The target was a WYL domain-containing protein from Actinomycetes, possibly a single domain of it, and the binder was an antibody Fv. Every structure and every change in binding described here came from computation, not experiment.

Target sequence: MSCVEPTGDPVHRPEGFDLAESWREIADEVDRRRTPLEIQAICVPHGIGLLRMGLGDRLEVGGSTADGRIEVVIRGYNEHTLAGELAGLIEWLEVTGPPGVRDHLASIGNALVERYG

Starting Fv: VH: EVQLVESGGGLVQPGGSLRLSCAASGFTSSSYVVHWVRQAPGKGLEWVAYIKTSPSYPYYADSVKGRFTISADTSKNTAYLQMNSLRAEDTAVYYCARAPTRLNPDGTTRLYWGQGTLVTVSS VL: DIQMTQSPSSLSASVGDRVTITCRASQSVDYGVAWYQQKPGKAPKLLIYSDSRLQSGVPSRFSGSRSGTDFTLTISSLQPEDFATYYCQQIGEDSFTFGQGTKVEIK

The two are predicted to dock like this:
């Protein structure tokens, strides 16, 4: 497992403008805004640990469904990037909405079949 | 309307094998989950196995691991339970239950059940 | 493996009674509990999932709740069609274990 996003120093500076603190605050805001997309999915129960390892805080785990899978909400940067991340998780995960990420997943699947089928 | 029909039950000797089928009609989804649940005569329910199709991911109760194999053939709209090394304690009515993988917007799904098929393991 | 212990094993009740059935899990249950109703010769019917969520088409007299590892199914006013056996089922990472059942009989 790799660390994705180191951020800056603690905020300890006295009053006044601090360029390092301001840059870190901007970077933190950009990081939060970089995962504005939320998608809904369902996951087989023993896949939750794997999803948490890969997605970290972007994963919100909900309750079970009537068929024994687990509802999750996943945050991502945009539909294209998130679909790329989720393509490797298809064994455990079914994306239920919104449709944009699912369309990108289908496109990835088609490309893989064309290249390697 | 959606209907599930289990088949393949019957009388078998200890150590023998059977293959149960769960065939669906009226089920339009190519991606679904299947549970097998069994009930010994006069006893309670016991979960046996689970599979999510497309891609396939099987999952088993400890009591059947290594002896039973769940699978699905989506082209035939049929799920299977291959039961090997059968024991007297496997005697039960075996039910299948299915749901499409896609949930309704309110997070609900319809879990469809078959009528059950009897497996008797006896010499 | 998680064990689900239901109590009572059986009970007798009259139409209109409030009925409470309890399941206790041997370990923490991460993804909740489902409740099923089964009548003789029939497949189980899902009533409640995720501890307290009512399945579509199930009457509102059925409710579920959770307190730690104790799970409860309540029928607020028993109807003639509610005489059946009830099962809890835990949804876990490794298993979908049922309780042993509670038979609700007419008094």
């Amino acid at each position: 497992m790799s660390c994705v996003e180191p951020t800056g120093d603690p905020v300890h500076r006295p009053e006044g403008f601090d360029l390092a603190e301001s840059w870190r605050e901007i970077a933190d805001e950009v990081d939060r805004r970089r995962t504005p997309l939320e998608i809904q999915a369902i996951c087989v129960p023993h896949g939750i640990g794997l999803l948490r390892m890969g997605l970290g805080d972007r994963l919100e785990v909900g309750g079970s469904t009537a068929d024994g899978r687990i509802e999750v909400v996943i945050r991502g940067y945009n539909e294209h990037t998130l679909a790329g991340e989720l393509a490797g998780l298809i064994e455990w995960l079914e994306v239920t909405g919104p449709p944009g990420v699912r369309d990108h997943l289908a496109s990835i699947g088609n490309a893989l079949v064309e290249r390697y089928g | 309307e959606v209907q599930l029909v289990e088949s393949g039950g019957g009388l078998v000797q200890p150590g023998g094998s059977l293959r149960l089928s769960c065939a669906a009609s009226g089920f339009t989804s190519s991606s679904y989950v299947v549970h097998w649940v069994r009930q010994a005569p006069g006893k309670g329910l016991e979960w046996v196995a689970y599979i999510k199709t497309s891609p396939s991911y099987p999952y088993y109760a400890d009591s059947v691991k290594g002896r039973f194999t769940i699978s699905a053939d989506t082209s035939k709209n049929t799920a299977y339970l291959q039961m090997n090394s059968l024991r007297a304690e496997d005697t039960a009515v075996y039910y299948c239950a299915r749901a499409p993988t896609r949930l309704n917007p309110d997070g609900t799904t319809r879990l469809y059940w078959g009528q059950g098929t009897l497996v008797t393991v006896s010499s | 493996d998680i064990q689900m212990t239901q109590s009572p094993s059986s009970l007798s009740a009259s139409v209109g009674d409030r009925v409470t059935i309890t399941c206790r899990a041997s370990q923490s249950v991460d993804y909740g509990v489902a409740w099923y109703q089964q009548k003789p010769g029939k497949a189980p019917k899902l009533l409640i999932y995720s501890d307290s969520r009512l399945q579509s088409g199930v009457p509102s007299r059925f409710s579920g709740s959770r307190s730690g590892t104790d799970f409860t199914l309540t029928i607020s006013s028993l109807q003639p069609e509610d005489f059946a056996t009830y099962y809890c089922q835990q949804i876990g990472e490794d298993s979908f274990t049922f309780g042993q059942g509670t038979k609700v009989e007419i008094k």

The site spanned Val44 and the helix starting at Pro45, a strand-loop-strand segment from Val61 to Glu71, and a loop carrying Glu91 and Trp92. Heavy- and light-chain residues are marked H: and L:, numbered sequentially along each chain; unprefixed residues are the target's. Each mutant was compared with the parent, the best design up to that point.

Changing H:valine 34 to alanine made no real difference to the calculation. Neither side chain held a steady contact with the target, and the parent was kept.

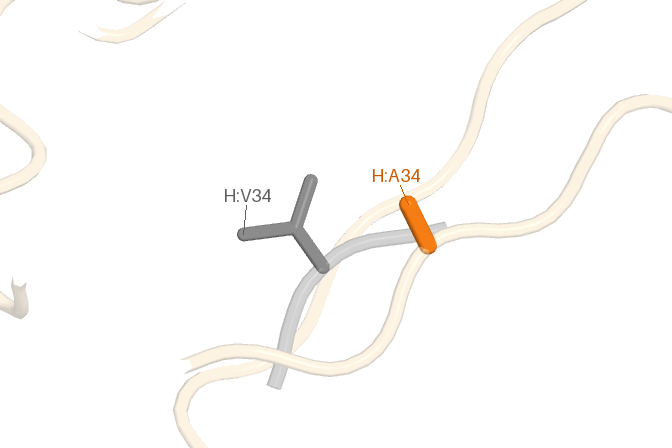
H:valine 34 to alanine, with no target residue close enough to draw; close-ups show old side chains gray, new ones orange and target residues blue. Only one of the repeated predictions is pictured each time, with dashes for its possible hydrogen bonds; the text follows the consensus of the predictions, so the two can differ.

H:arginine 102 to glutamine was also neutral. The arginine had sat near the target's own Arg102, whereas glutamine only grazed that residue and Glu94. Removing the like-charge pairing apparently bought nothing.

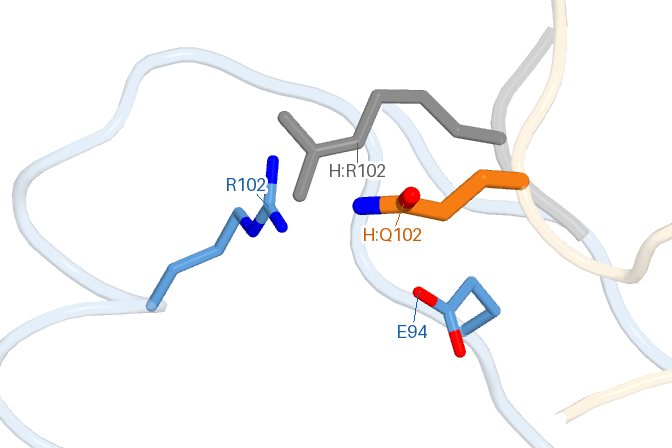
H:arginine 102 to glutamine, with target Glu94 and Arg102.

Together, H:tyrosine 59 to asparagine, L:tyrosine 49 to phenylalanine and L:isoleucine 91 to leucine were strongly disfavored. The original side chains had rested on His46, on Thr65 and Ala66, and on Ser64 and Gly68, respectively. The mutant could not be placed reliably, so the cause remained unclear.

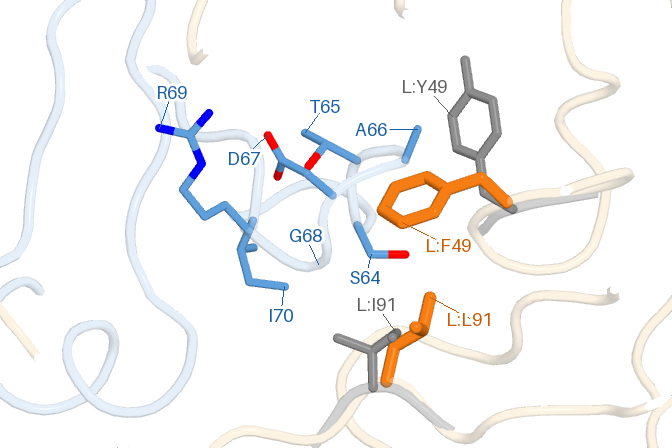
L:tyrosine 49 to phenylalanine and L:isoleucine 91 to leucine, laid onto the parent's pose beside Ser64 through Ile70.

The calculation disfavored H:arginine 102 to tryptophan. The indole packed against target Arg102, but H:Tyr57 lost its hydrogen bond to His46 and its contact with Val44. Since glutamine was tolerated, bulk seemed a likelier culprit than lost charge.

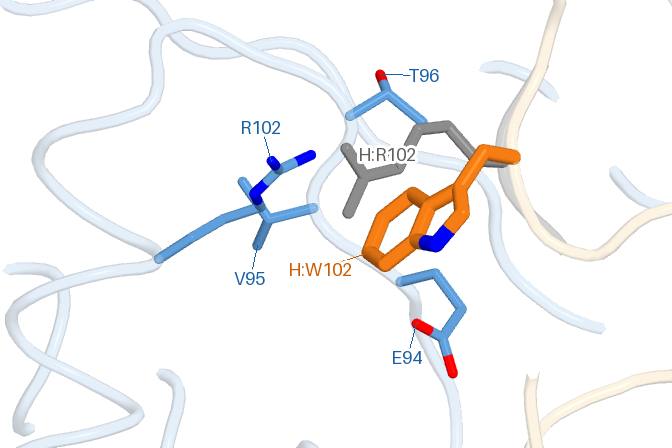
H:arginine 102 to tryptophan, with target Glu94, Val95, Thr96 and Arg102.

A mutant combining H:tyrosine 50 to isoleucine, L:arginine 53 to asparagine and L:glycine 92 to serine was heavily disfavored. No trustworthy pose emerged. It gave up the aromatic ring on Val44 and the charge that paired with Glu71, and enlarged a residue skimming Pro45; any of these could have mattered.

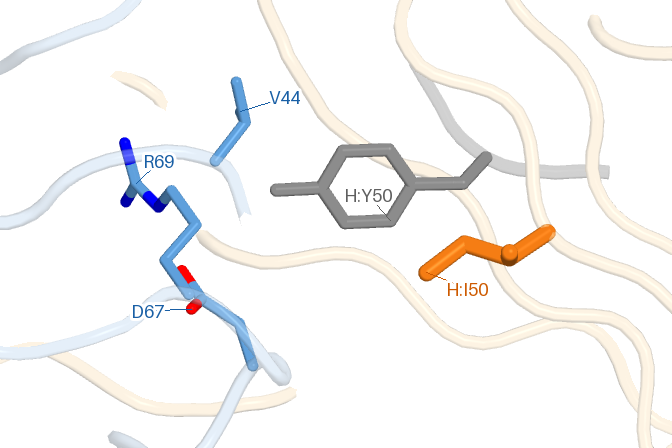
H:tyrosine 50 to isoleucine, with Val44, Asp67 and Arg69.

L:serine 50 to glutamate was disfavored. Serine had lightly touched Gly63 and Ser64. Glutamate packed on Gly63 but brought its carboxylate near Glu71, suggesting charge repulsion.

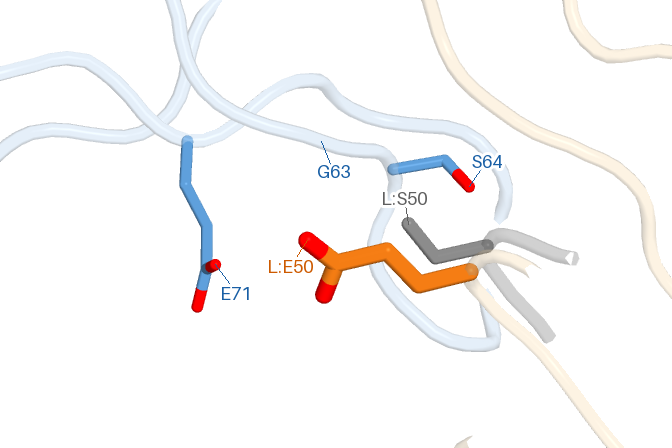
L:serine 50 to glutamate, with Gly63, Ser64 and Glu71.

The calculation was indifferent to H:proline 100 to tyrosine. This CDR-H3 position lost its backbone hydrogen bond to Arg69, and tyrosine merely brushed Asp67 and Arg69. The contacts did not explain the tolerance, and the starting design remained the parent.

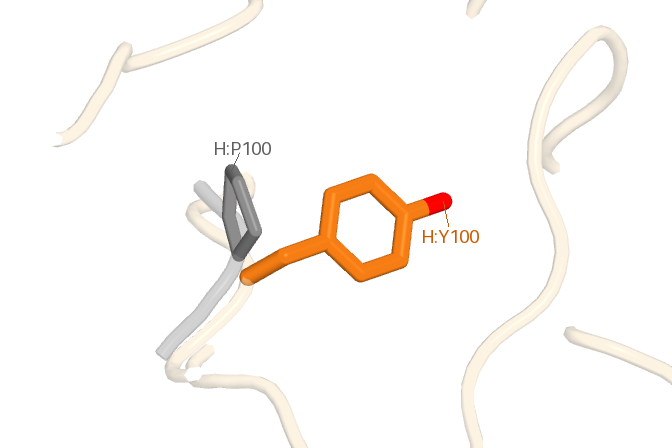
H:proline 100 to tyrosine, with the parent laid onto the new pose and no target residue close enough to draw.

The combination of H:lysine 52 to threonine, H:leucine 103 to alanine and L:phenylalanine 96 to tyrosine was favored and became the parent. The shorter heavy-chain residues gave up packing on Val44 and Ile42. L:Tyr96 kept the ring against Pro45 and Gly68 while adding a hydrogen bond to the Gly68 backbone, a natural use for a hydroxyl. Elsewhere, H:Arg102 paired with Glu94 and H:Tyr57 left His46. No substitution could be credited individually.

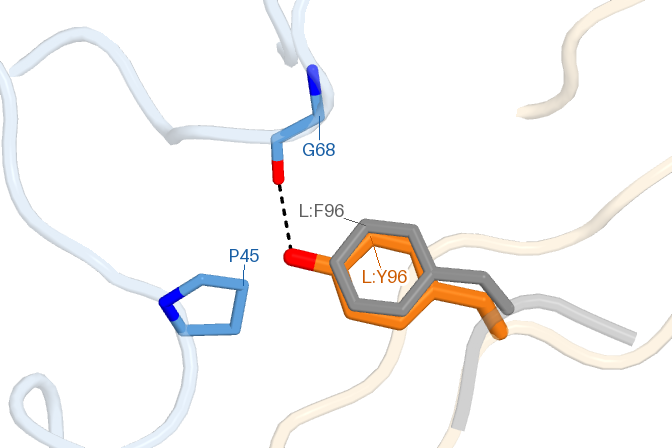
L:phenylalanine 96 to tyrosine, with Pro45 and Gly68.

H:proline 55 to isoleucine was favored by the calculation and carried forward. Proline had packed on Ile90; isoleucine lay against Glu91. H:Tyr50 gained packing on Pro45 and a hydrogen bond to the His46 backbone, while H:Tyr59 traded its bond to the Glu91 backbone for one to Trp92. Replacing the rigid proline may have let CDR-H2 settle differently.

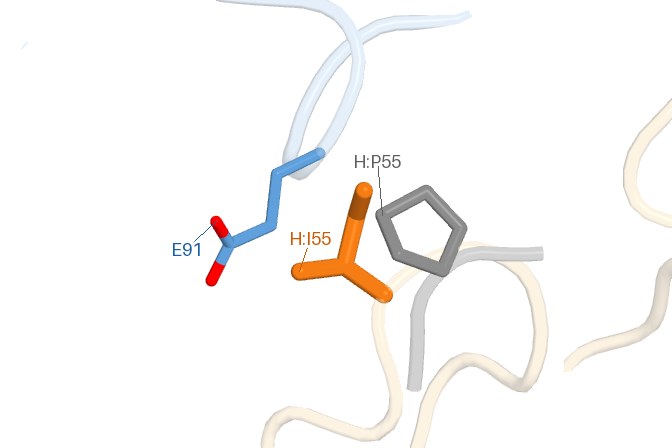
H:proline 55 to isoleucine beside Glu91, with the parent laid onto the new pose.

Introducing H:threonine 52 to glycine, L:tyrosine 31 to phenylalanine, L:tyrosine 49 to leucine and L:serine 50 to isoleucine gave a strongly disfavored mutant. Its pose was too uncertain to read. In the parent, L:Tyr31 had hydrogen-bonded to Arg52, which a phenylalanine side chain cannot do, and L:Tyr49 had covered Thr65 and Ala66. The other positions had made only glancing contact.

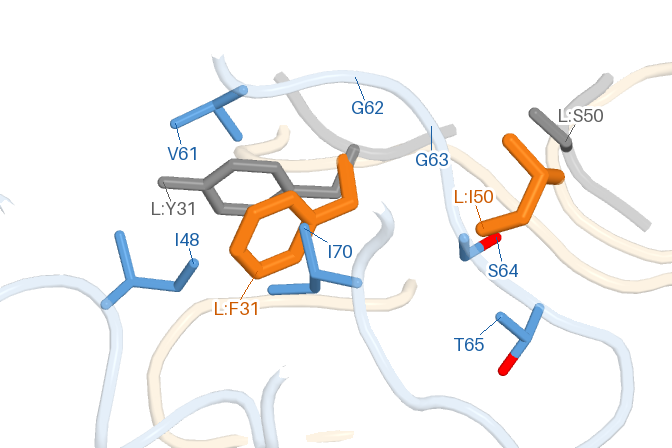
L:tyrosine 31 to phenylalanine and L:serine 50 to isoleucine, laid onto the parent's pose near Ile48, Val61 through Thr65, and Ile70.

H:valine 33 to alanine, H:isoleucine 55 to proline, H:tyrosine 57 to glutamate and L:aspartate 94 to asparagine were, as a set, sharply disfavored. Alanine no longer reached Arg69. The restored proline touched Glu91 and Trp92, and glutamate left Glu91 to hydrogen-bond with His46. Both L:Asn94 and H:Tyr50 lacked the parent's bonds to His46, losses that the new bond perhaps could not offset.

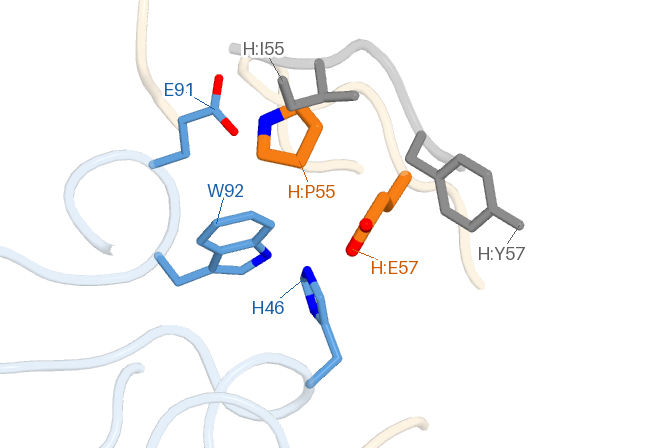
H:isoleucine 55 to proline and H:tyrosine 57 to glutamate near His46, Glu91 and Trp92, with the parent laid onto the new pose.

With H:tyrosine 59 to threonine, L:tyrosine 49 to tryptophan and L:serine 50 to leucine, the calculation strongly disfavored the mutant. Tryptophan still covered Thr65 and Ala66, and leucine packed on Gly63. Threonine, however, scarcely reached His46 and made no bond to Trp92, and H:Tyr50 again lost its bonds to His46. That side of the interface was the likelier problem.

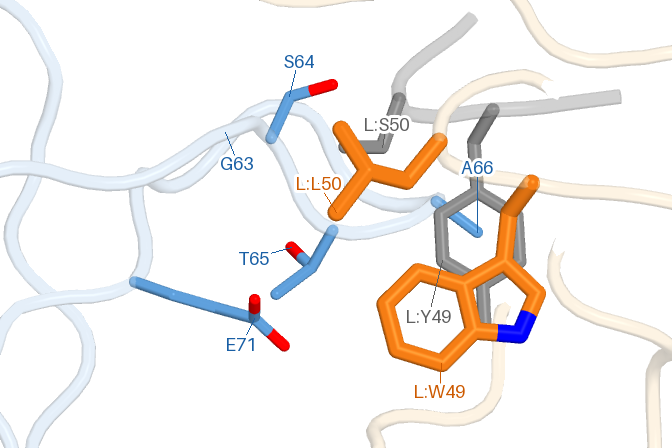
L:tyrosine 49 to tryptophan and L:serine 50 to leucine, with Gly63 through Ala66 and Glu71.

H:histidine 35 to tyrosine, H:arginine 102 to glutamine, L:serine 50 to lysine and L:glutamate 93 to aspartate were jointly disfavored by a wide margin. No dependable pose was found. H:His35 had bonded to the Asp67 backbone, and L:Glu93 had packed on Ile48 and formed a salt bridge with Arg52. A larger ring and a shorter acid might have spoiled these contacts; the glutamine alone had been neutral in an earlier parent.

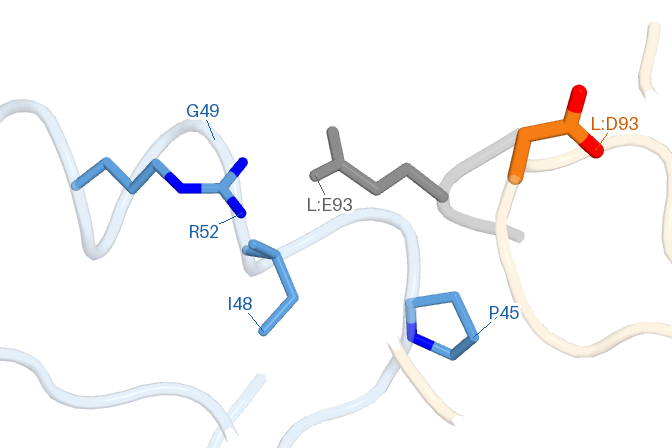
L:glutamate 93 to aspartate, laid onto the parent's pose near Pro45, Ile48, Gly49 and Arg52.

H:valine 33 to leucine, H:threonine 53 to serine, H:tyrosine 57 to leucine and L:aspartate 94 to asparagine were collectively favored, giving a new parent. H:Leu33 reached Asp67 as well as Arg69, and H:Leu57 packed on Trp92 as well as Glu91. Position 53 stayed out of steady contact, L:Asn94 this time kept the backbone bond to His46, and H:Thr109 gained one to the Ala66 backbone. Broader nonpolar packing was a plausible explanation, though neither leucine was tested alone.

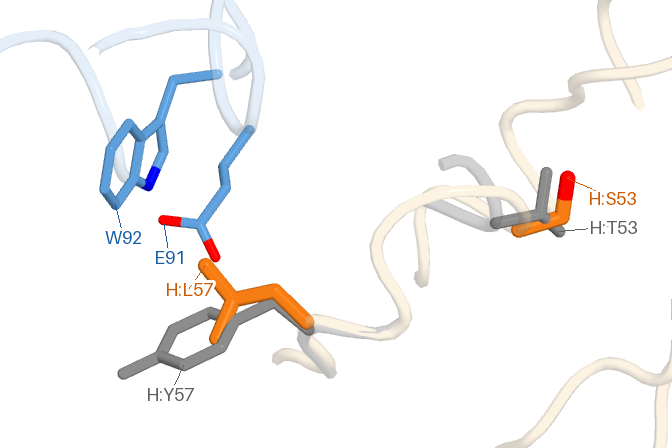
H:tyrosine 57 to leucine and H:threonine 53 to serine, with Glu91 and Trp92.

The calculation disfavored H:leucine 33 to methionine combined with H:tyrosine 50 to serine and L:serine 95 to threonine. Methionine lay on Val44 instead of Asp67 and Arg69, and position 95 remained uninvolved. Serine made none of the tyrosine's contacts with Val44, Pro45 and His46, probably the main cost.

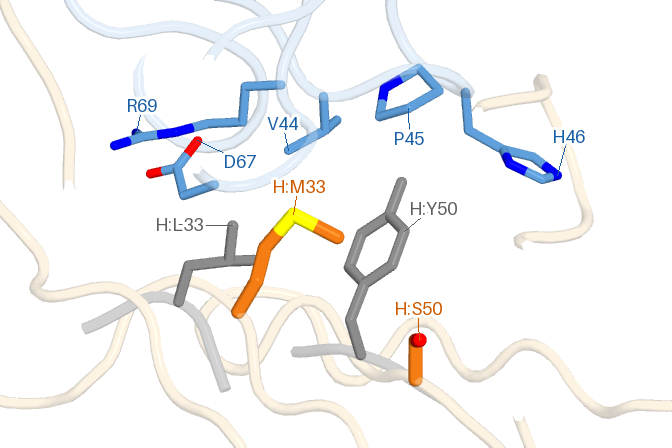
H:leucine 33 to methionine and H:tyrosine 50 to serine, with Val44, Pro45, His46, Asp67 and Arg69.

H:leucine 33 to lysine, H:tyrosine 59 to methionine and L:asparagine 94 to leucine were disfavored in combination. Lysine put a positive charge beside Arg69, methionine stayed on His46 without bonding to Trp92, and L:Leu94 lost the backbone bond to His46. H:Tyr50 also came away from Val44 and Pro45. Each could have contributed.

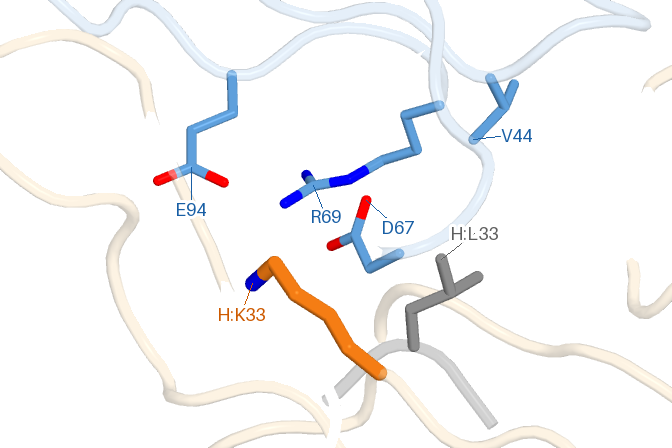
H:leucine 33 to lysine, with Val44, Asp67, Arg69 and Glu94.

The best design carried H:Leu33, H:Thr52, H:Ser53, H:Ile55, H:Leu57, H:Ala103, L:Asn94 and L:Tyr96. The calculation strongly favored it over the start and modelled its interface with confidence.

Final Fv: VH: EVQLVESGGGLVQPGGSLRLSCAASGFTSSSYLVHWVRQAPGKGLEWVAYITSSISLPYYADSVKGRFTISADTSKNTAYLQMNSLRAEDTAVYYCARAPTRANPDGTTRLYWGQGTLVTVSS VL: DIQMTQSPSSLSASVGDRVTITCRASQSVDYGVAWYQQKPGKAPKLLIYSDSRLQSGVPSRFSGSRSGTDFTLTISSLQPEDFATYYCQQIGENSYTFGQGTKVEIK

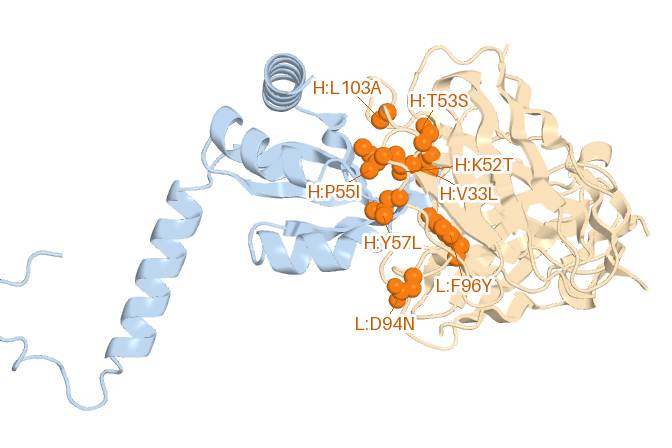
The final complex, with the target pale blue, the binder pale orange and side chains that differ from the start as orange spheres.

Overall, the predictions favored tyrosines that both packed and hydrogen-bonded: H:Tyr50 and H:Tyr59 around His46 and Trp92, L:Tyr96 on Pro45 and Gly68, and L:Tyr31 on Val61, Ile70 and Arg52. They favored branched aliphatic residues at H:55 and H:57 against the Glu91 loop, and leucine at H:33 against Asp67 and Arg69. The best design also retained H:His35 and H:Thr109 bonding to Asp67, L:Tyr49 over Thr65 and Ala66, and salt bridges from L:Arg53 to Glu71 and L:Glu93 to Arg52. Most of these preferences rested on grouped substitutions. The clearest things to avoid were glutamate at L:50 and tryptophan at H:102; more tentatively, the predictions argued against any larger residue at L:50, a positive charge at H:33, and replacing the tyrosines at H:50, H:59 or L:49.